# Changes to a minibinder against a SUKH-3 immunity protein from Oryzihumus

Target, SUKH-3 immunity protein: MTLWGDTAAYTVAPGAPRPAVDTAHRGALLALVERLEMVSLEIPRRGPWPPEVAKAVTAMLPRRRRLSPRRRASVCTDLVPADSRELALAVAVVPYADYVVGITHDGTVAYDTVDQGTAPRFELTATELQAVQDYMTAQGVSPDLLVPDTRRDTHG

Starting design, an 89-residue minibinder and the first reference: GFLPENLAELARRIPEARADVHAAVDAQLSPSDPREIDIEGRVKLLPVGKYTAAIVRFAADFRKGGQARRQGFPKVFTLDKQGKIIAAR

A model of the two together, with the target as the first chain:
């Protein structure tokens, strides 16, 4: 993929309903998949989570059979968006993670968020922005809720 | 990995980022709130292609309006192979 596209920063409008926030996160991740090398995230083991999120969290737990006791309140994982199974896990959980960091092939951060998705920052090309807006529209969510992010320093 | 001198820039930038977190929390407090702010930081070095992401998770514990609060502040530094910071978020 070339490195020539300009990006701009976007977030979800303050006060947007939770389904719109969730949809924007998932749309942004899907729109960014070609540019992202890695998604690193941390999500609490315990919910309440929707069933599909709970299933994904369970799938991210350590796989060894003798590794059993809950020693950590959160799952920390690094997912490769180019792998379709790992992408599906990321799409399920990103709205609920304590933090998400999406790092591009160029080593820059194109996606980050904290506090279970409440103030996301998406660095999007024009094509990616359109893809997020199309996804939001297809899900019945107003694309106008995706707004420019004018914050500079707290949610990198 | 990195030699100690290759991480000198990261080592300088982490305390600056911690000070920024302290200032951000302090700005949330009223004159009557205590100014005791405890900030922990966890650093993860994650290889990402030819780069390394230094993901620093700060967690601040403080009191506001008589209530204990804990707030997260992530900071990401992207390092090249020589340990130079090429991006920060």
């Amino acid at each position: 993929m070339t490195l020539w596209g300009d990006t701009a920063a976007y977030t979800v409008a303050p006060g947007a309903p939770r389904p719109a926030v969730d949809t924007a996160h998932r749309g942004a991740l899907l729109a960014l998949v070609e540019r992202l090398e890695m998604v690193s995230l941390e999500i609490p083991r315990r919910g309440p989570w929707p069933p599909e999120v709970a299933k994904a969290v369970t799938a991210m737990l350590p796989r060894r059979r003798r590794l059993s006791p809950r020693r950590r309140a959160s799952v920390c994982t690094d997912l490769v968006p180019a792998d379709s199974r790992e992408l599906a896990l990321a799409v399920a959980v990103v709205p609920y993670a304590d933090y998400v960091v999406g790092i591009t092939h160029d080593g820059t951060v194109a996606y980050d968020t904290v506090d279970q998705g409440t103030a996301p920052r998406f660095e999007l090309t024009a094509t990616e922005l359109q893809a997020v807006q199309d996804y939001m529209t297809a899900q019945g969510v107003s694309p106008d809720l995706l707004v420019p992010d004018t914050r500079r320093d707290t949610h990198g | 990995g990195f030699l100690p001198e290759n991480l000198a820039e990261l080592a300088r930038r982490i305390p600056e980022a911690r000070a920024d977190v302290h200032a951000a929390v302090d700005a949330q407090l009223s004159p009557s709130d205590p100014r005791e702010i405890d900030i922990e930081g966890r650093v993860k070095l994650l290889p990402v292609g030819k780069y390394t992401a230094a993901i620093v998770r700060f967690a601040a514990d403080f009191r506001k309006g008589g209530q204990a609060r804990r707030q997260g502040f992530p900071k990401v530094f992207t390092l090249d192979k020589q340990g130079k910071i090429i991006a920060a978020r």

Every structure and effect described here is a computed prediction, and none has been tested in an experiment.

## Gly72 to Arg

The first candidate carries Gly72 to Arg on binder strand 3, and it ranks higher than the reference. Gly72 makes no lasting contact with the target. Arg72 lies against Glu42, Asp98 and Tyr99 on the target's strands and forms salt bridges with Glu42 and Asp98. The likely reason is charge: a basic side chain now faces two acidic ones. Arg72 is carried forward in the new reference.

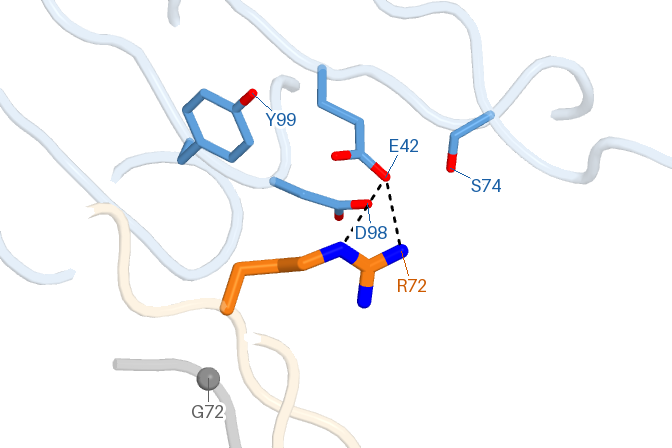
Close-up of Gly72 to Arg, with the old side chain in gray, the new one in orange and target residues Glu42, Ser74, Asp98 and Tyr99 in blue. The close-ups each come from a single predicted structure, whose polar contacts are dashed; a bond that most other predictions lack is treated as absent in the text.

## Val48 to Gly with Lys75 to Arg

Combining Val48 to Gly on strand 1 with Lys75 to Arg on strand 3 is predicted to diminish binding. In the reference, Val48 rests on target residues Glu37 and Ile103. The binder shifts in the new model, leaving Gly48 only marginally in touch with His105, Asp106 and Gly107, while Leu46 loses Asp78 and Thr78 loses Gly107. Position 75 has no steady contact in either version. Loss of the valine side chain may contribute, but the pair cannot be separated. The reference stays.

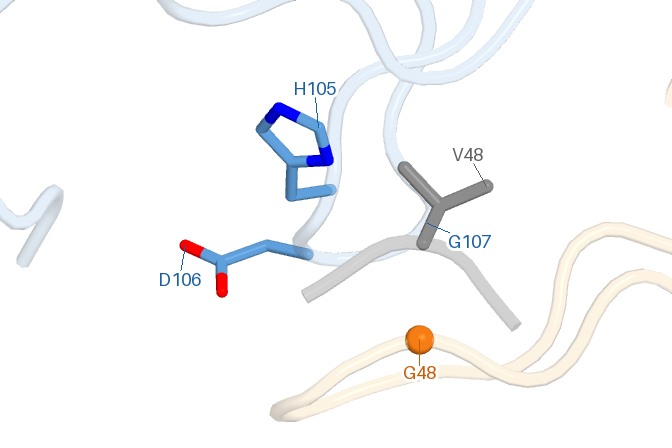
Close-up of Val48 to Gly, with the old binder laid onto the new pose and target residues His105, Asp106 and Gly107 drawn.

## Ala87 to Leu

With Ala87 to Leu on strand 4, the candidate ranks lower than the reference. Ala87 has only a slight contact with Gly107 in a target loop, whereas Leu87 lies against the neighboring Thr108. The larger side chain therefore gains a contact without a predicted benefit, and the contacts do not explain why. Ala87 remains in the reference.

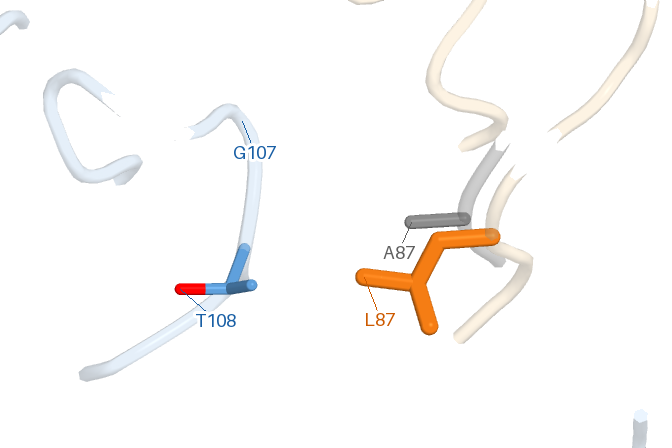
Close-up of Ala87 to Leu, with target residues Gly107 and Thr108.

## Arg89 to Leu

Arg89 to Leu, also on strand 4, gives a candidate that is predicted to bind more weakly. Arg89 contacts Val109 and forms a salt bridge with Asp112, although it also sits close to the like-charged Arg121 of the target. Leu89 still touches Val109 and Asp112 but has no charge to pair with the aspartate. That lost pairing plausibly outweighs any relief from the nearby arginine. The reference keeps Arg89.

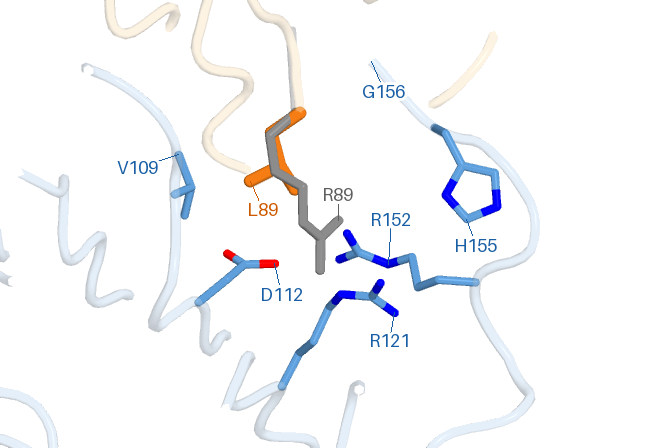
Close-up of Arg89 to Leu, with target residues Val109, Asp112, Arg121, Arg152, His155 and Gly156.

## Val76 to Arg

Changing Val76 to Arg, in the middle of strand 3, produces a candidate that ranks far lower. Val76 lies against Val101 and Val109 of the target, a nonpolar pairing. For Arg76 the model offers no placement that can be trusted, so its contacts cannot be read. A long, charged side chain is probably a poor match for these two valines. Val76 is retained.

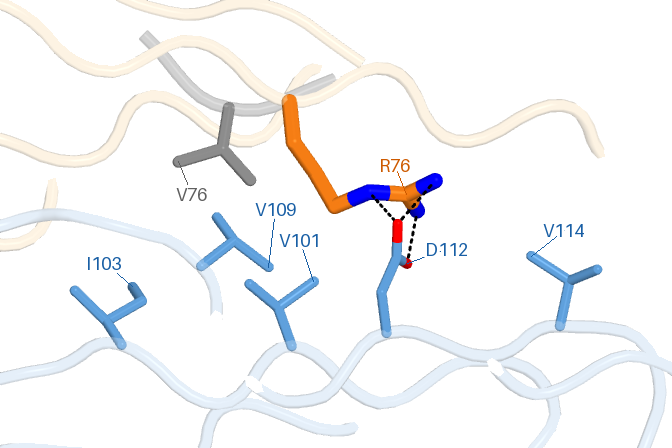
Close-up of Val76 to Arg, with target residues Val101, Ile103, Val109, Asp112 and Val114.

## Leu46 to Phe

For Leu46 to Phe on strand 1, the prediction is weaker binding than the reference. Both side chains contact Met38 and Asp78 on the target's strands. The differences appear nearby: Val48 gives up Ile103 and instead meets His105 and Gly107, while Ala53 gains Ile103. The bulkier aromatic ring may disturb its neighbors, though the contacts do not settle the matter. Leu46 stays in the reference.

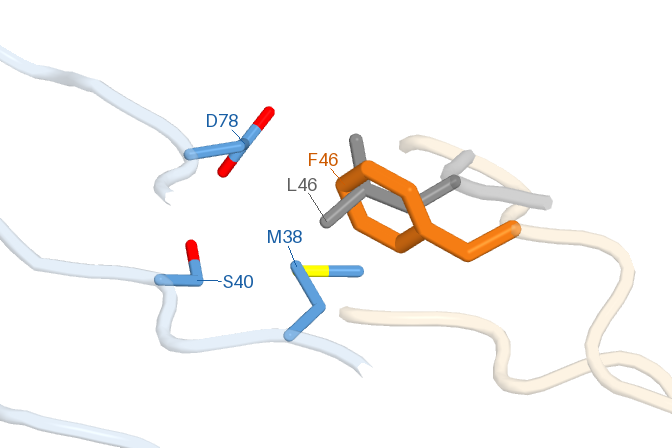
Close-up of Leu46 to Phe, with target residues Met38, Ser40 and Asp78.

## Val48 to Tyr

Val48 to Tyr on strand 1 is predicted to diminish binding by a large margin. Val48 is a compact nonpolar residue set against Glu37 and Ile103. Tyr48 has no reliably modelled position, so there are no new contacts to compare. Its much greater size is a plausible cause. The reference is unchanged, with Val48 in place.

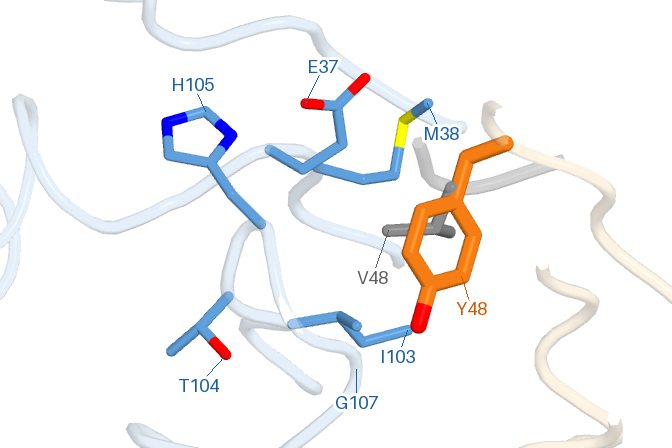
Close-up of Val48 to Tyr, with target residues Glu37, Met38, Ile103, Thr104, His105 and Gly107.

## Val76 to Ile

The candidate with Val76 to Ile ranks far higher than the reference. Ile76 keeps the contacts with Val101 and Val109 on the target. Elsewhere, Arg42 gains a salt bridge with Glu42, Tyr51 meets Gly107 and Ile55 meets Val101, while Arg72 loses Glu42 and Pro74 loses Tyr99. A slightly larger side chain that is still nonpolar plausibly suits the two valines better. Ile76 joins Arg72 in the new reference.

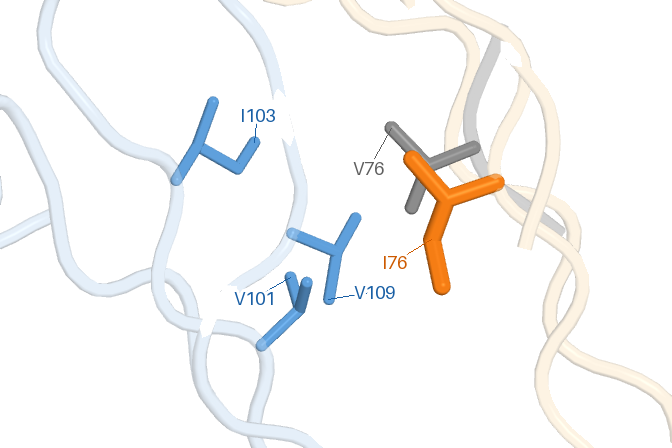
Close-up of Val76 to Ile, with target residues Val101, Ile103 and Val109.

## Leu46 to Thr with Arg89 to Tyr

Leu46 to Thr on strand 1, together with Arg89 to Tyr on strand 4, makes a candidate that ranks far lower. Leu46 contacts Met38 and Asp78; Thr46 keeps only a hydrogen bond to Asp78. Arg89 forms salt bridges with Asp112 and Glu123 in the current reference, whereas Tyr89 only lies against Thr108 and Val109. Loss of positive charge beside acidic residues may matter, but the two changes cannot be told apart here. Neither is kept.

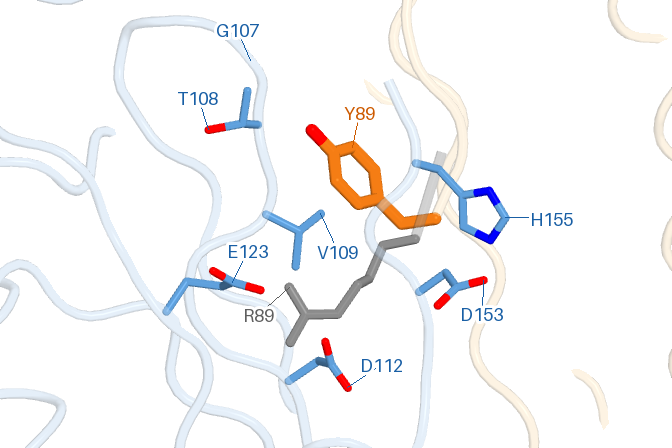
Close-up of Arg89 to Tyr, with target residues Gly107, Thr108, Val109, Asp112, Glu123, Asp153 and His155.

## Arg89 to Gln

On its own, Arg89 to Gln is predicted to weaken binding greatly. Arg89 pairs with Asp112 and Glu123 and hydrogen-bonds to the backbone of Val109. Gln89 retains only packing against Val109, and binder residue Asp20 loses its contact with His155. Glutamine is polar but uncharged, so the missing salt bridges are a likely reason. The reference holds on to Arg89.

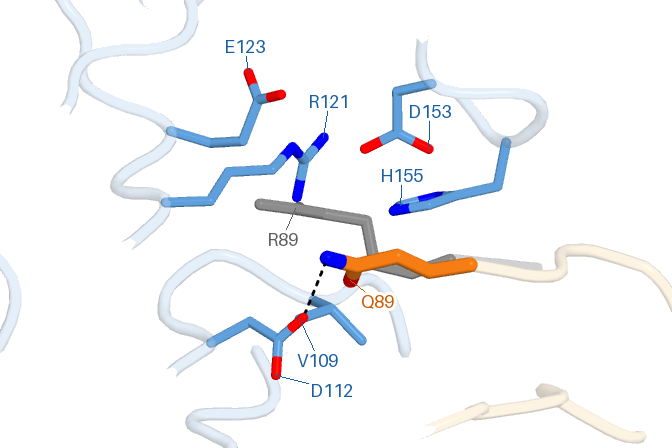
Close-up of Arg89 to Gln, with target residues Val109, Asp112, Arg121, Glu123, Asp153 and His155.

## Lys44 to Arg with Arg57 to Leu

Lys44 to Arg on strand 1 and Arg57 to Leu on strand 2 together yield a far lower rank. Arg44 preserves the salt bridge with Asp78 and adds contacts with Ser40 and Cys76. Leu57 still touches Tyr99 but loses the hydrogen bond to Ser40 and the salt bridge with Glu42. Removing that charge pairing is a plausible cause, although the joint test cannot assign it. The reference retains Lys44 and Arg57.

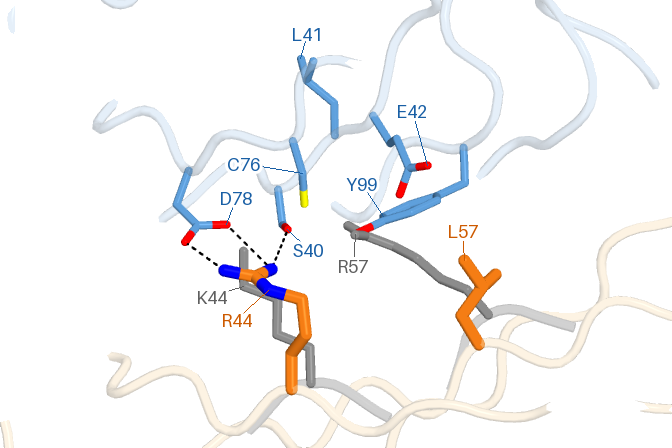
Close-up of Lys44 to Arg and Arg57 to Leu, with target residues Ser40, Leu41, Glu42, Cys76, Asp78 and Tyr99.

## Arg72 to Asn

Replacing the earlier gain at this position, Arg72 to Asn gives a candidate predicted to bind much more weakly. Arg72 in the reference forms salt bridges with Asp98 and Asp115 and touches Tyr99 and Val114. Asn72 still meets Tyr99 and Val114 and hydrogen-bonds to Asp115, but both salt bridges are gone. The shorter, neutral side chain probably cannot replace a positive charge between two aspartates. Arg72 stays.

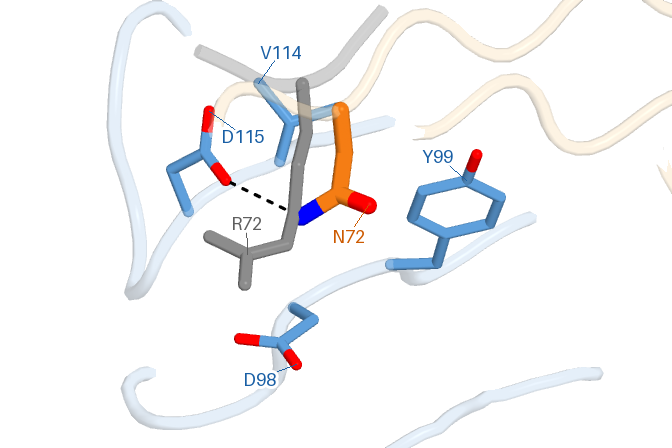
Close-up of Arg72 to Asn, with target residues Asp98, Tyr99, Val114 and Asp115.

## Arg89 to Asp

Arg89 to Asp reverses the charge on strand 4, and the candidate ranks lower. The salt bridges with Asp112 and Glu123 disappear, leaving Asp89 against Val109 alone. Although Arg121 is nearby, no salt bridge to it appears in the model. An acidic side chain is likely unfavorable so close to the target's own acids. The reference is again unchanged.

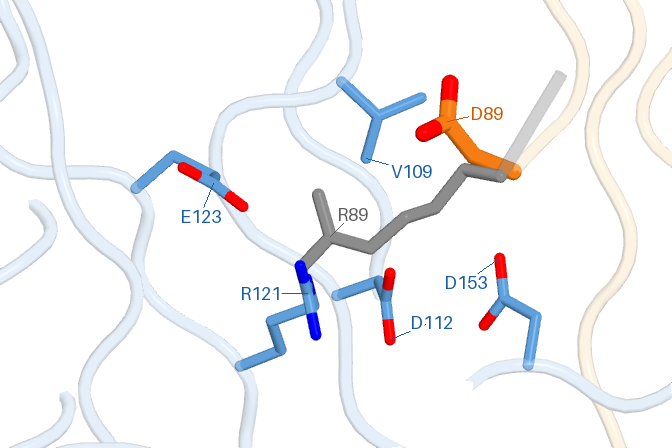
Close-up of Arg89 to Asp, with target residues Val109, Asp112, Arg121, Glu123 and Asp153.

## Pro74 to Gln with Ala87 to Arg

Pro74 to Gln on strand 3, paired with Ala87 to Arg on strand 4, is predicted to boost binding. Pro74 contacts only Val114. Gln74 lies against Tyr99 and hydrogen-bonds to Asp112 and to the backbone of Val100. Ala87 has no steady contact, while Arg87 touches Thr108 and hydrogen-bonds to the backbone of Asp106. New polar contacts plausibly help, but neither change can claim the gain alone. Both enter the new reference.

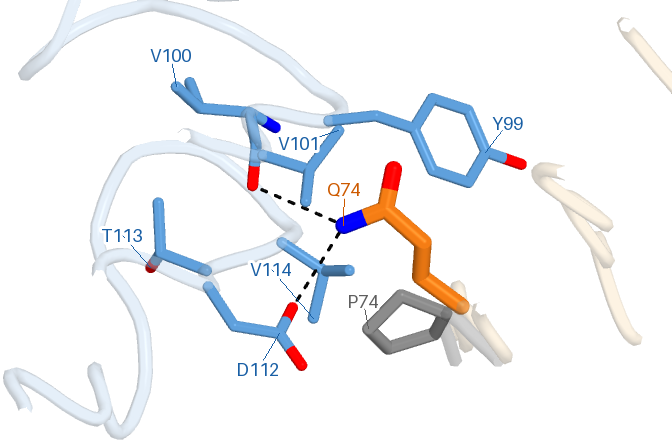
Close-up of Pro74 to Gln, with target residues Tyr99, Val100, Val101, Asp112, Thr113 and Val114.

## Phe73 to Asp with Lys75 to Tyr

Phe73 to Asp and Lys75 to Tyr, both on strand 3, combine in a candidate that ranks far lower. Phe73 makes only light contact with Tyr99 and Val114, and Asp73 does little more, adding a light touch on His155. Tyr75 lies against His155, where Lys75 has no steady partner. Between them, Gln74 even gains contacts with Thr113 and Val114. The contacts therefore do not account for the large drop, and neither change is kept.

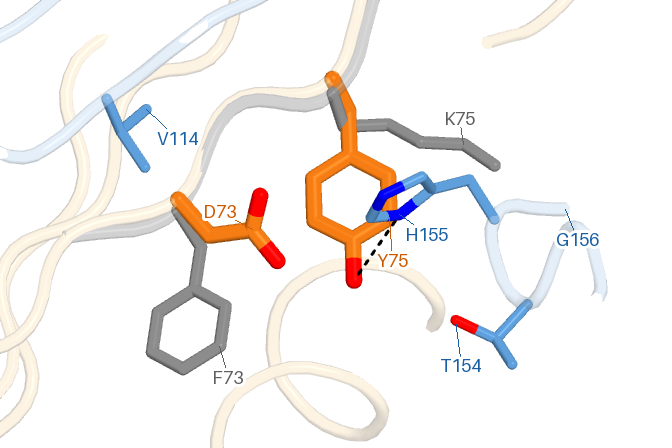
Close-up of Phe73 to Asp and Lys75 to Tyr, with target residues Val114, Thr154, His155 and Gly156.

## The final design

The best design is the reference with Arg72, Gln74, Ile76 and Arg87, and it ranks far higher than the starting design: GFLPENLAELARRIPEARADVHAAVDAQLSPSDPREIDIEGRVKLLPVGKYTAAIVRFAADFRKGGQARRQRFQKIFTLDKQGKIIRAR

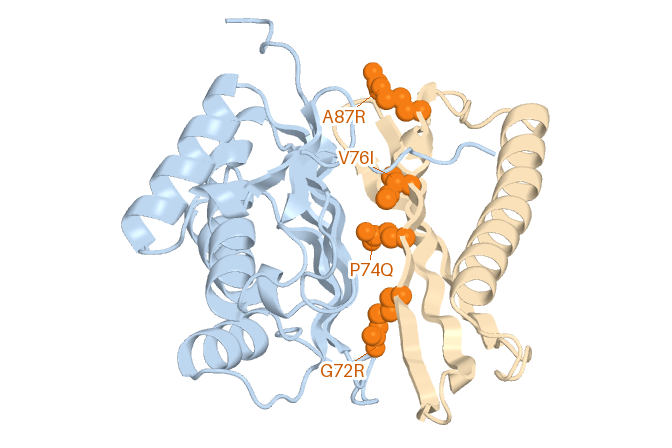
The whole final complex, with the target in pale blue, the binder in pale orange and the side chains that differ from the start as orange spheres.

## What this target wants from a binder

The predictions favor positive charge opposite the target's acidic residues. At position 72, arginine outranks both glycine and asparagine, and in the final model it pairs with Asp98 and Asp115. At position 89, leucine, glutamine and aspartate each rank below arginine, which pairs with Glu123 and Asp153 in the final model despite the nearby Arg121. Arg42, Lys44 and Arg57 also form salt bridges with Glu42 or Asp78, but the only test at 44 and 57 changes both.

Between these charges, the target's Val101 and Val109 favor a nonpolar side chain at position 76: isoleucine ranks above valine, and arginine far below. Position 48 favors valine over tyrosine; glycine there fares poorly too, but only alongside another change. Leucine at position 46 is preferred to phenylalanine, while threonine is tested only in a pair.

Gln74 and Arg87 are favored together, with their separate contributions unknown. Leucine alone at position 87 does not help. The predictions also advise against combining Asp73 with Tyr75, without showing which is at fault. Overall, they favor keeping the arginines that face acids, keeping the center nonpolar, and avoiding charge or excess bulk there.